# Fitting a nanobody to a ribosome hibernation promoting factor

The target is a ribosome hibernation promoting factor from Planctomycetota, possibly a single domain of it: MNSPMKINTIARHVELTQTIEEYVMKKAERLPRYFDRIESIEIIIDKSHHDFEIEVISYIEHGDPIVARSESQDMYACIDQCMDRAVRQLSDHKSRLQDRKHNTGS

The starting nanobody is: EVQLVESGGGQVETGGSLRLSCQASGSTSNILTVAWFRQRPGKEREFVATILLFGDDTTYGSSVKGRFTISRDNAKSTVYLQMNSLKPEDTAVYYCYATTLGGDSWGQGTQVTVSS

Structure prediction before any mutation:
């Protein structure tokens, strides 16, 4: 059984309920399905006035960090939007690596 | 806004050690994470290590785990990368990367050259 990937959540200016923490973790744990060479995931949640702001930072083995951001007055919508963006970015990254493998033969 | 300056690079023999420093200036209280990356000529940057500044959590890339240690000096706004048991494959420009509330910053890089 493989050890789980390291996923860390940082909350600023807001206290996360256990339910929200579990929701964030459940979403983040699915990210390796879209690209499996993730070294760690860092999730930053902040609140300013009426808006939540979320960053999902995927540190991947090769390449710059993949950073997704979202902003919404609704916490769950903010999480969903940010995770959807992370999924698309990771999927795109996987596609680029598969193209290189076929083209270069390395 | 945060500025990052790397130092400590140089030439070293296989098996040797170097310690890189990343000194942050500007709005340093906004920094949430610091990471090291490296880039060989003609290749993408690759992840080396990261540290959360609001905890002790560190993560290492598989190629450096056990040989490199990331740490910080709270008093000096400085993050270090101790590199031991260096190999020719570690030859690269090493970059410091910091994440803040609303952006990220890269340093200019420091060259590490490991000779056989």
């Amino acid at each position: 059984m493989n050890s789980p990937m390291k996923i860390n959540t940082i909350a600023r200016h807001v206290e996360l309920t256990q339910t929200i923490e579990e929701y964030v973790m459940k979403k983040a744990e699915r990210l390796p399905r879209y690209f499996d060479r993730i070294e760690s995931i860092e999730i930053i949640i902040d609140k300013s006035h009426h808006d939540f702001e979320i960053e999902v930072i995927s540190y991947i083995e090769h390449g710059d960090p993949i950073v997704a951001r979202s902003e919404s007055q609704d916490m769950y919508a903010c999480i969903d939007q940010c995770m959807d963006r992370a999924v698309r970015q990771l999927s795109d990254h996987k596609s680029r690596l598969q193209d290189r493998k076929h083209n270069t033969g390395s | 806004e945060v500025q990052l300056v790397e130092s400590g690079g140089g030439q070293v023999e296989t098996g040797g050690s170097l310690r890189l420093s990343c000194q942050a200036s500007g709005s340093t209280s906004n920094i949430l994470t610091v990471a090291w990356f490296r880039q060989r000529p003609g290749k993408e940057r690759e992840f080396v290590a990261t540290i959360l500044l609001f905890g002790d959590d560190t993560t290492y890339g598989s190629s450096v785990k056990g040989r490199f240690t990331i740490s910080r000096d709270n008093a000096k706004s400085t993050v270090y990368l101790q590199m031991n048991s260096l190999k020719p494959e570690d030859t690269a420009v090493y970059y410091c990367y910091a994440t803040t509330l609303g952006g990220d910053s890269w340093g200019q890089g420091t060259q590490v050259t490991v000779s056989s």

The site spans several target strands, where Ile10, Ile44, Ile57 and Tyr59 lie among charged residues, and a loop from Glu61 to Pro65. Numbering is sequential along each chain, with no antibody scheme. All structures and binding effects here are computed, not measured. Each mutant is built from the best design so far, the incumbent, and compared with it.

## CDR1 and CDR2 over the strands

What does Thr33Ser do in the binder's CDR1? Predicted binding is stronger, and the mutant becomes the incumbent. Threonine packs against target Glu42 and hydrogen-bonds to target Tyr59, whereas serine hydrogen-bonds to Glu42. Shedding a methyl group may let the hydroxyl turn toward the carboxylate.

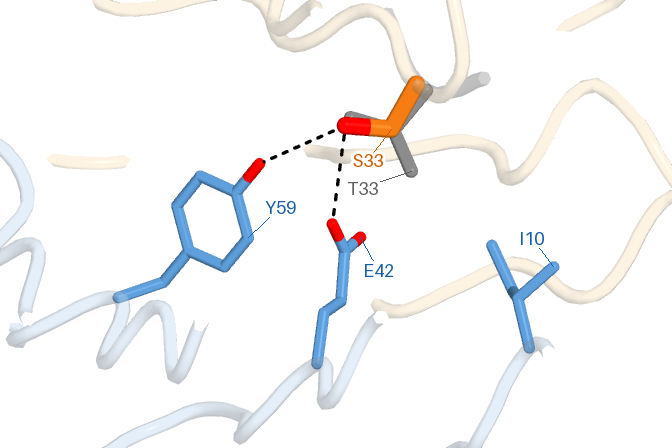
Thr33Ser, with the old side chain gray, the new one orange, and target Ile10, Glu42 and Tyr59 blue. These views use one predicted model apiece and draw its polar contacts as dashes; a bond that most other predictions lack is treated as absent in the text.

How does Leu52Asn fare in CDR2? It is a large predicted loss. Leucine rests against target Asn8 and Glu42, and with asparagine the complex has no reliable placement. Even beside polar residues, this position seems to need a nonpolar surface.

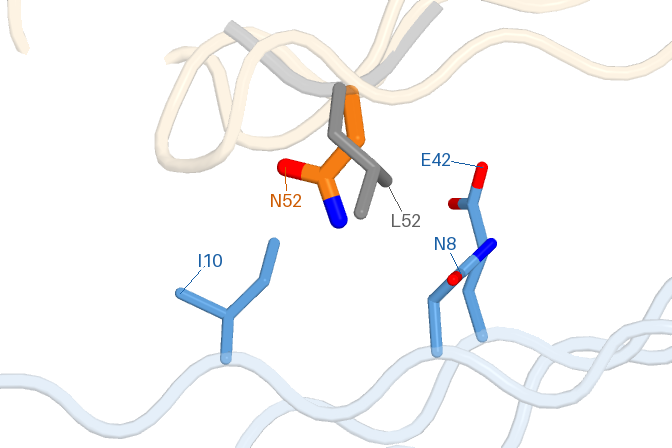
Leu52Asn, overlaid on the earlier pose, with target Asn8, Ile10 and Glu42.

And Thr59Leu, farther along CDR2? This mutant is far less likely to bind, by the model, and its position on the target is uncertain. Threonine both touches and hydrogen-bonds to target Ser40. Leucine is bulkier and has no hydroxyl, and either difference could matter.

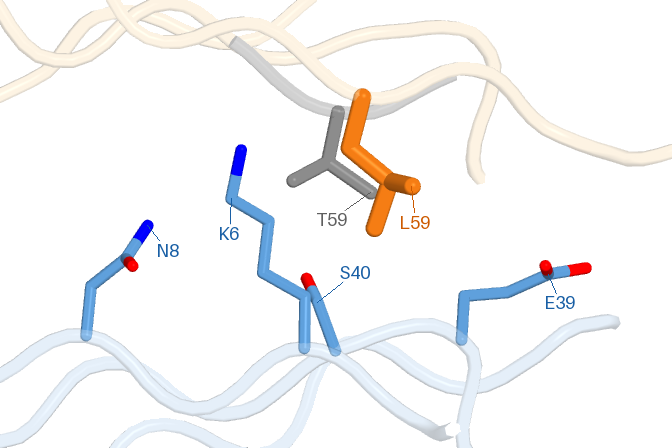
Thr59Leu with target Lys6, Asn8, Glu39 and Ser40.

## The base of CDR3 and the neighboring loops

What follows from Tyr97Met, at the base of CDR3? The modelled interaction gets much weaker, with no dependable docking. The tyrosine lies against target Tyr59 and Pro65. Flexible methionine is probably a poor substitute for a flat ring against these two cyclic side chains.

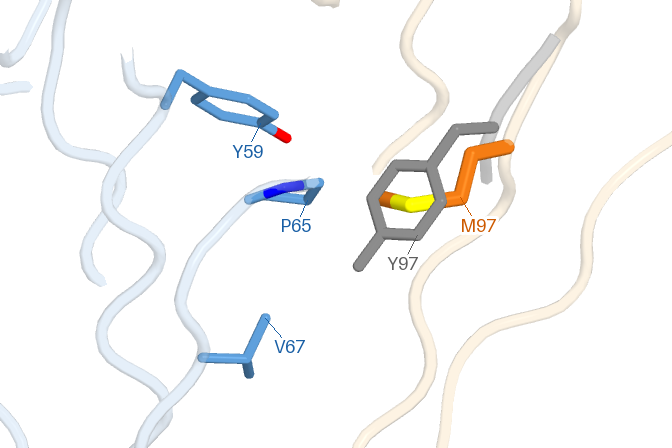
Tyr97Met with target Tyr59, Pro65 and Val67.

What about Leu32Gln + Tyr97Asp, in CDR1 and CDR3? Predicted binding is far weaker, and no clear arrangement emerges. Leu32 covers target Arg12 and Ile44, while Tyr97 covers target Tyr59 and Pro65. Both replacements put polar groups where packing was, so the blame cannot be divided.

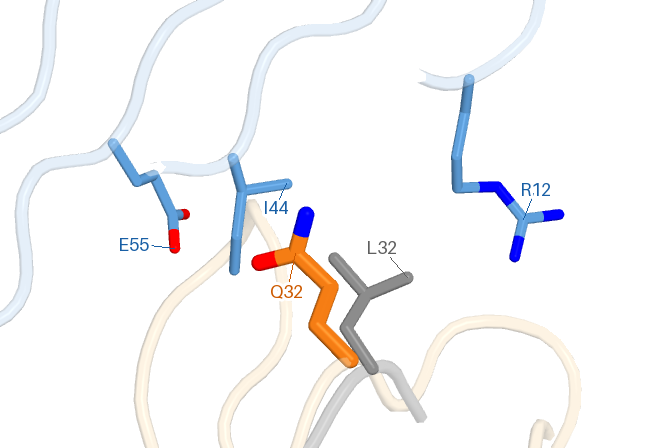
Leu32Gln, overlaid on the earlier pose, with target Arg12, Ile44 and Glu55.

How does CDR2 respond to Leu52Gly + Thr58Tyr? The result is a large predicted loss, without a trustworthy complex. Glycine removes the side chain that meets target Asn8 and Glu42, which may be damage enough. Thr58 hydrogen-bonds to target Lys6 through the backbone, and tyrosine's own effect there is unknown.

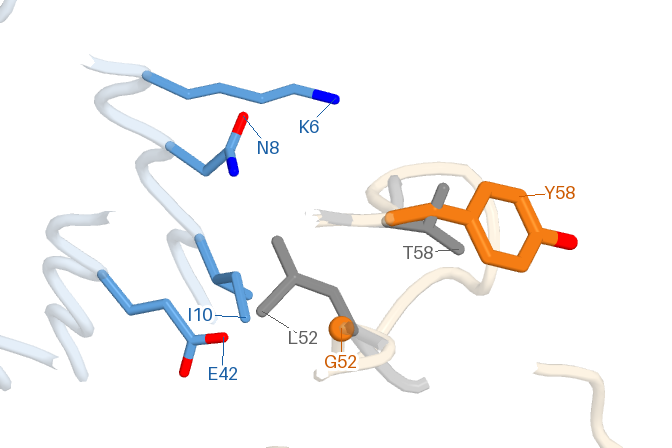
Leu52Gly + Thr58Tyr, overlaid on the earlier pose, with target Lys6, Asn8, Ile10 and Glu42.

## CDR3 and the acidic patch

What happens with Leu101Tyr in CDR3? Predicted binding is weaker. Leucine touches target Asp46 and Glu55; tyrosine keeps Asp46, leaves Glu55 and reaches Ile44 and Glu53. Its hydroxyl finds no hydrogen bond to the target, a possible cost, though the contacts alone do not explain the decline.

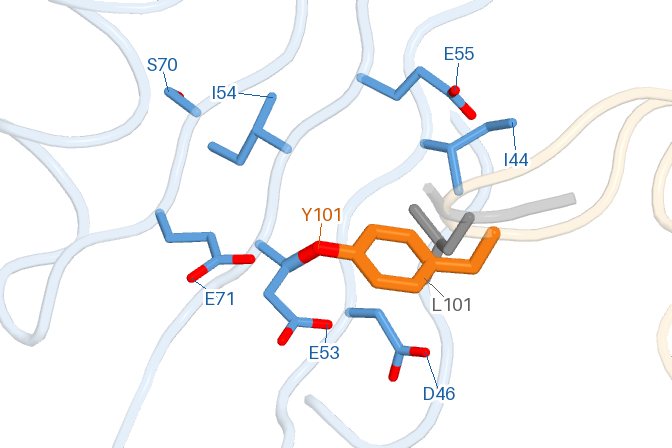
Leu101Tyr with target Ile44, Asp46, Glu53, Ile54 and Glu55.

Where does Thr58Val + Tyr97Arg + Leu101Ile lead? The modelled interaction gets far weaker, and the binder cannot be placed with confidence. The replacements affect the backbone bond to target Lys6, the ring against target Tyr59 and Pro65, and the packing on target Asp46 and Glu55. Given the methionine result, losing Tyr97 is a suspect, but it is not isolated here.

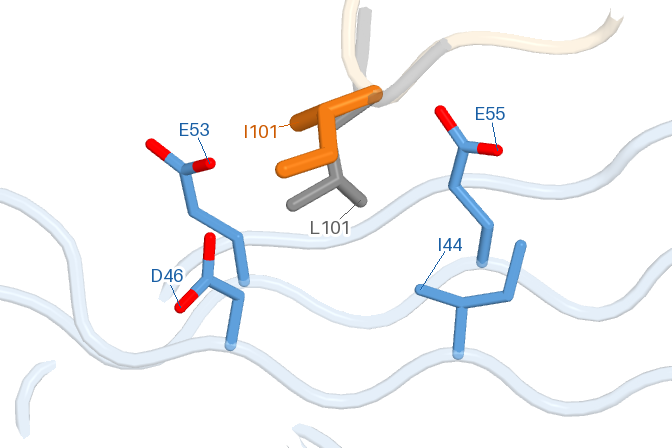
Leu101Ile, overlaid on the earlier pose, with target Ile44, Asp46, Glu53 and Glu55.

What does Leu101Phe bring? It brings a predicted gain and is carried forward. Phenylalanine keeps target Asp46 and Glu55, adds Glu53 and Ile54, and forms a backbone hydrogen bond to Arg69. Elsewhere, binder Thr50 picks up target Glu42 and Tyr59, and binder Leu52 reaches target Ile44. The ring may seat the whole binder better, with no tyrosine hydroxyl to accommodate.

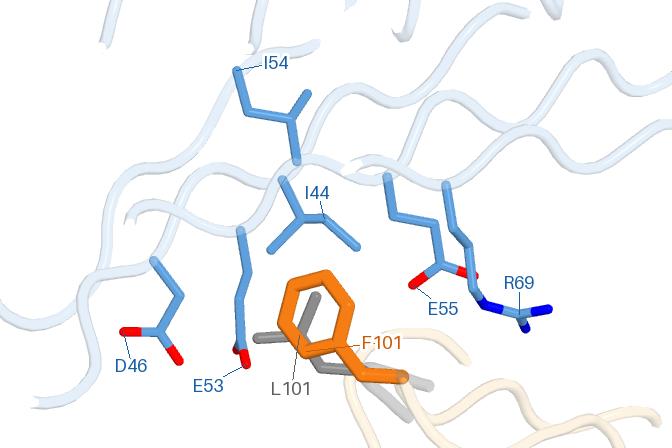
Leu101Phe with target Ile44, Asp46, Glu53, Ile54, Glu55 and Arg69.

How does Thr59Trp + Phe101Tyr compare? By the model, it is much less likely to bind, and its docking is unresolved. Tryptophan displaces a threonine that now hydrogen-bonds to target Asn8 and Ser40 and touches Lys6. Tyrosine alters the ring on the acidic patch. Earlier single replacements make both changes plausible culprits.

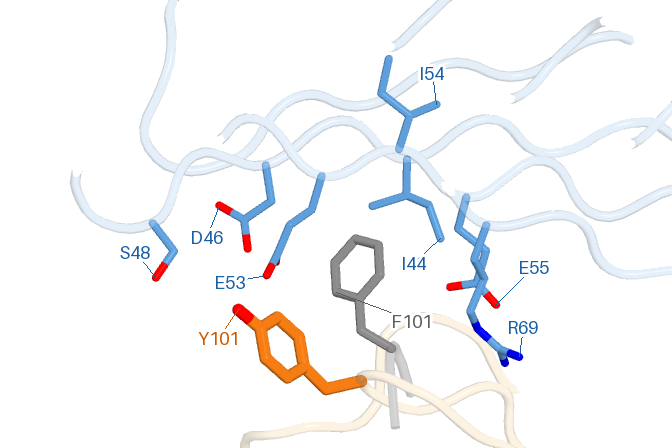
Phe101Tyr, overlaid on the earlier pose, with target Ile44, Asp46, Glu53, Glu55 and Arg69.

What is the effect of Thr100Glu, also in CDR3? Predicted binding is much weaker. Thr100 has a backbone hydrogen bond to target Arg69, whereas glutamate only grazes target Glu55. The contacts recently gained by binder Thr50 and Leu52 vanish too. Repulsion from the acidic patch may be shifting the binder.

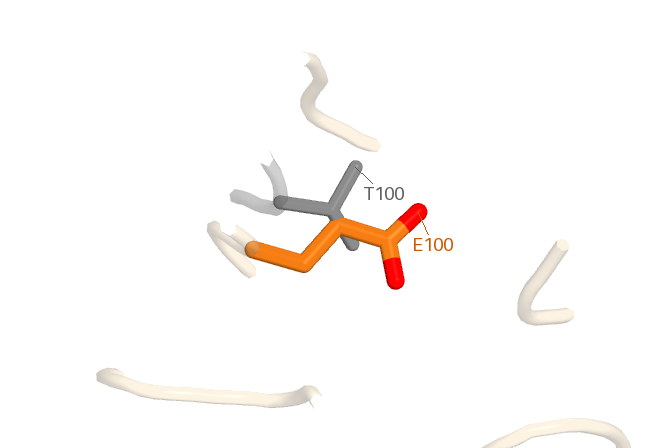
Thr100Glu, with no target residue near enough to be drawn.

## Across the three loops

What comes of Leu52Lys + Asp57Asn in CDR2? The pair gives a large predicted loss and no settled pose. Leu52 now packs against target Asn8, Ile10, Glu42 and Ile44, while Asp57 touches Asn8. A charge beside two isoleucines may be costly despite the nearby glutamate, though Asp57Asn could also contribute.

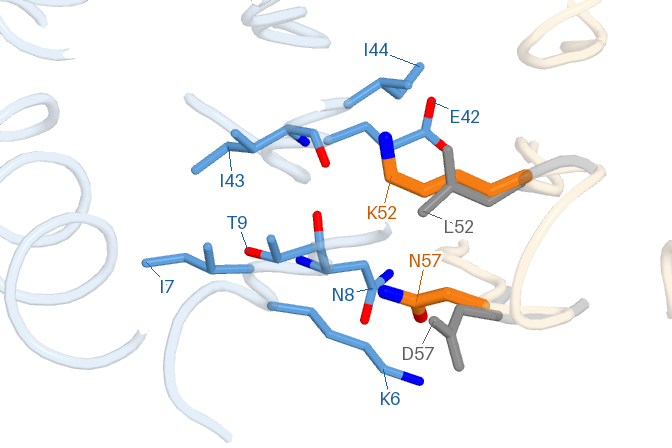
Leu52Lys + Asp57Asn, overlaid on the earlier pose, with target Lys6, Asn8, Glu42 and Ile44.

And Asn30Glu + Asp104Arg, in CDR1 and CDR3? The modelled interaction gets stronger, making this the incumbent. Asn30 has no lasting target contact, but glutamate forms a salt bridge with target Arg12. Asp104 only brushes target Val67 and Arg69, whereas arginine packs on Val67 and pairs with Glu55. Charge matching probably helps, though neither replacement is tested alone.

The surrounding contacts shift as well. Binder Leu32 gains target Ile10 and binder Phe101 gains target Arg12, while binder Ser33 and Ala35 lose target Tyr59 and binder Thr50 stops packing on target Glu42.

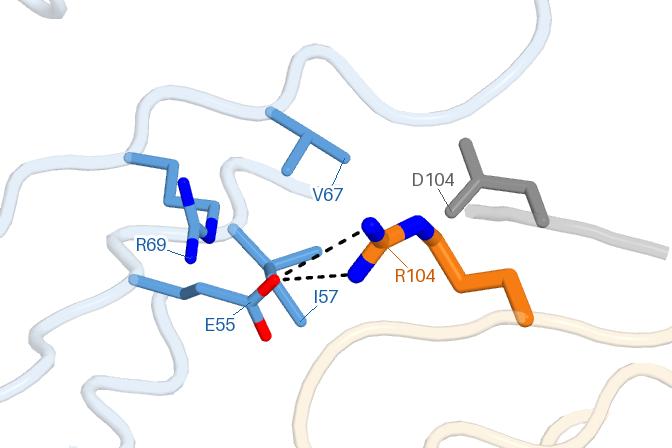
Asp104Arg with target Glu55, Ile57, Val67 and Arg69.

What does Leu32Phe do in CDR1? Predicted binding is about the same, so leucine stays. Phenylalanine keeps target Ile10 and Ile44 and adds Arg12. Either nonpolar side chain seems to cover the isoleucines adequately, and an extra contact need not mean a gain.

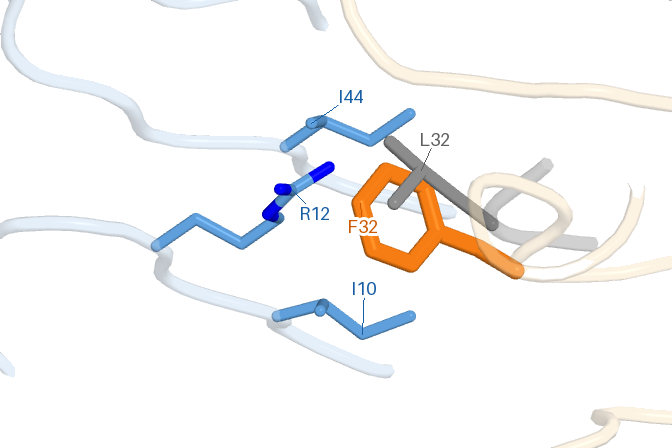
Leu32Phe with target Ile10, Arg12 and Ile44.

How about Ser33Lys next door? The model makes binding far less likely and offers no convincing complex. Serine hydrogen-bonds to target Glu42, which lysine could in principle pair with. Since serine also outperforms threonine, the space may simply be too tight for a long side chain.

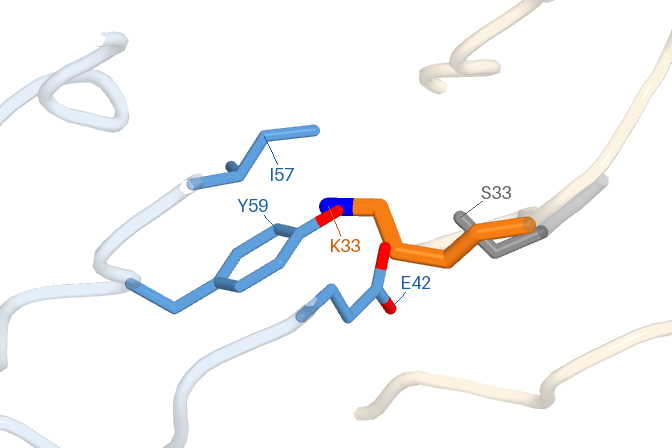
Ser33Lys, overlaid on the earlier pose, with target Glu42, Ile57 and Tyr59.

What happens with Phe101Arg in CDR3? The modelled interaction is essentially unchanged, and phenylalanine is retained. In this incumbent the ring packs on target Arg12, Ile44 and Asp46. Arginine keeps only Asp46 of these but forms salt bridges with it and Glu53, while binder Leu32 picks up Arg12. Charge pairing apparently offsets the lost packing.

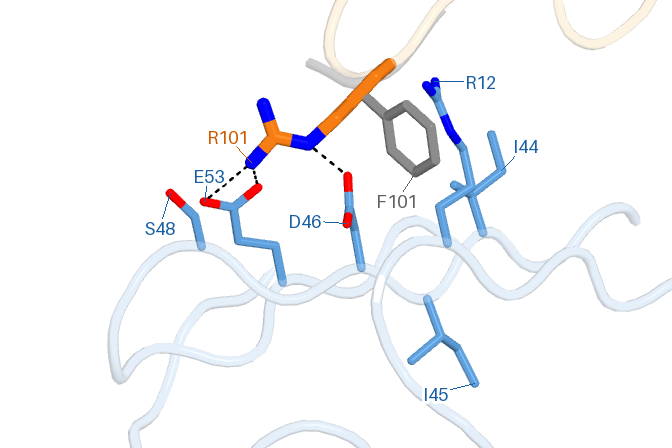
Phe101Arg with target Arg12, Ile44, Asp46 and Glu53.

How does Leu32Ser + Ser33His + Gly102Tyr turn out? Predicted binding falls steeply, leaving the geometry in doubt. Serine removes the nonpolar cover on target Ile10 and Ile44, and histidine replaces the small partner of target Glu42. Tyrosine adds bulk in CDR3, where glycine scarcely reaches target Glu55. Any of these could contribute.

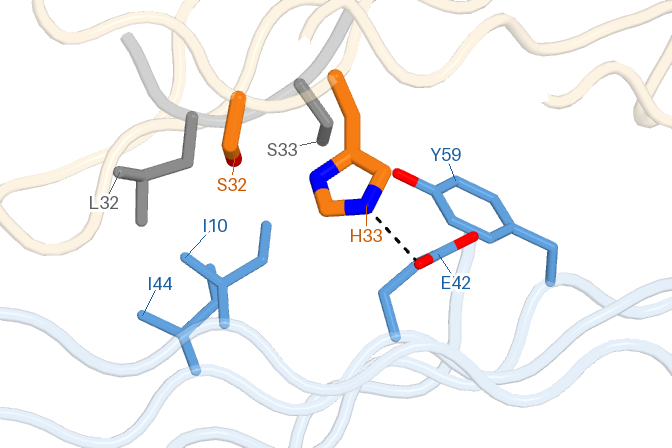
Leu32Ser + Ser33His with target Ile10, Glu42, Ile44 and Tyr59.

What results from Leu52Tyr + Tyr97His + Thr99His, in CDR2 and CDR3? It is a large predicted loss, with no credible docking. Leu52 packs on target Asn8 and Glu42, Tyr97 on target Tyr59 and Pro65, and Thr99 on target Ile44 and Ile57. Changing size and polarity at all these spots may spoil the fit, but no one replacement can be blamed.

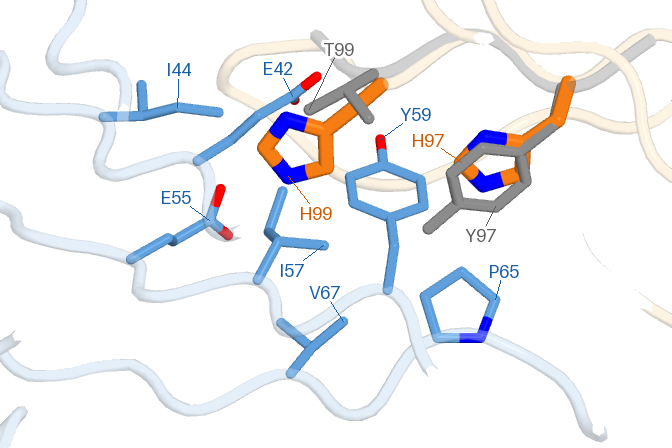
Tyr97His + Thr99His, overlaid on the earlier pose, with target Ile44, Ile57, Tyr59 and Pro65.

What about Leu52Ile + Asp57Ser + Thr99Val in the same loops? Predicted binding is stronger, and all three are kept. Isoleucine retains target Asn8 and Glu42 and adds Ile10. Serine lightly brushes target Lys6 and Asn8, much as aspartate did Asn8. Valine drops target Ile44 but stays on Ile57, trading a hydroxyl for a methyl beside a nonpolar partner. Better hydrophobic matching is plausible, though the credit cannot be assigned.

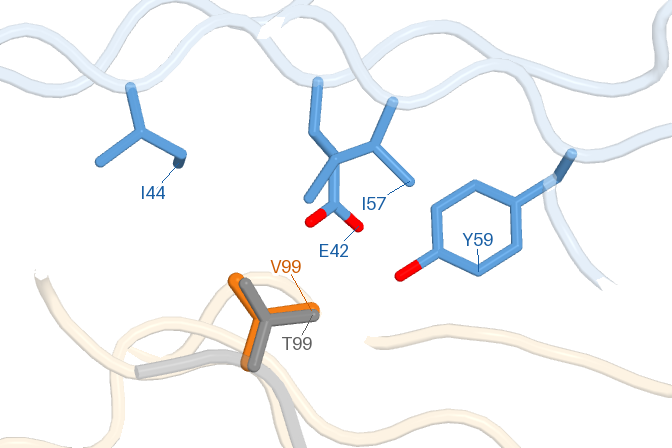
Thr99Val with target Glu42, Ile44, Ile57 and Tyr59.

## The complete interface

The best design carries Asn30Glu + Thr33Ser + Leu52Ile + Asp57Ser + Thr99Val + Leu101Phe + Asp104Arg. It is far more likely to bind than the start, by the model, and its interface is confidently predicted.

Its sequence is: EVQLVESGGGQVETGGSLRLSCQASGSTSEILSVAWFRQRPGKEREFVATIILFGDSTTYGSSVKGRFTISRDNAKSTVYLQMNSLKPEDTAVYYCYAVTFGGRSWGQGTQVTVSS

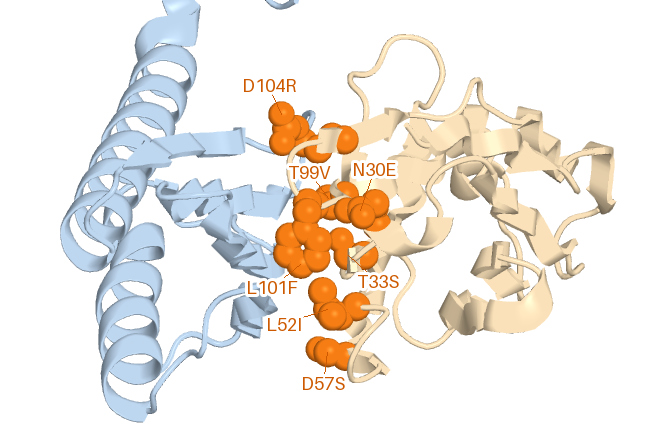
The whole final complex, with the target pale blue, the binder pale orange and side chains that differ from the start as orange spheres.

## What this target wants from a binder

On the strands, the predictions favor nonpolar binder side chains: leucine or phenylalanine at 32 over target Ile10 and Ile44, isoleucine or leucine at 52 near target Asn8, Ile10 and Glu42, and compact valine at 99 on target Ile57. They favor small hydroxyl residues at 33 and 59, with serine facing target Glu42 and threonine facing target Ser40. Binder 101 takes phenylalanine for packing or arginine for salt bridges. Glu30 and Arg104, supported only as a pair, match target Arg12 and Glu55.

Binder Tyr97 and framework Phe37 pack on target Tyr59 and Pro65. Framework Arg45 and Phe47 form backbone hydrogen bonds with the target loop, and Trp106 lies against it; these framework residues are never varied, so their importance is inferred from contacts alone.

The predictions argue against bulk at binder 33 or 59, a polar side chain at 52, giving up Tyr97, glutamate at 100 and tyrosine at 101.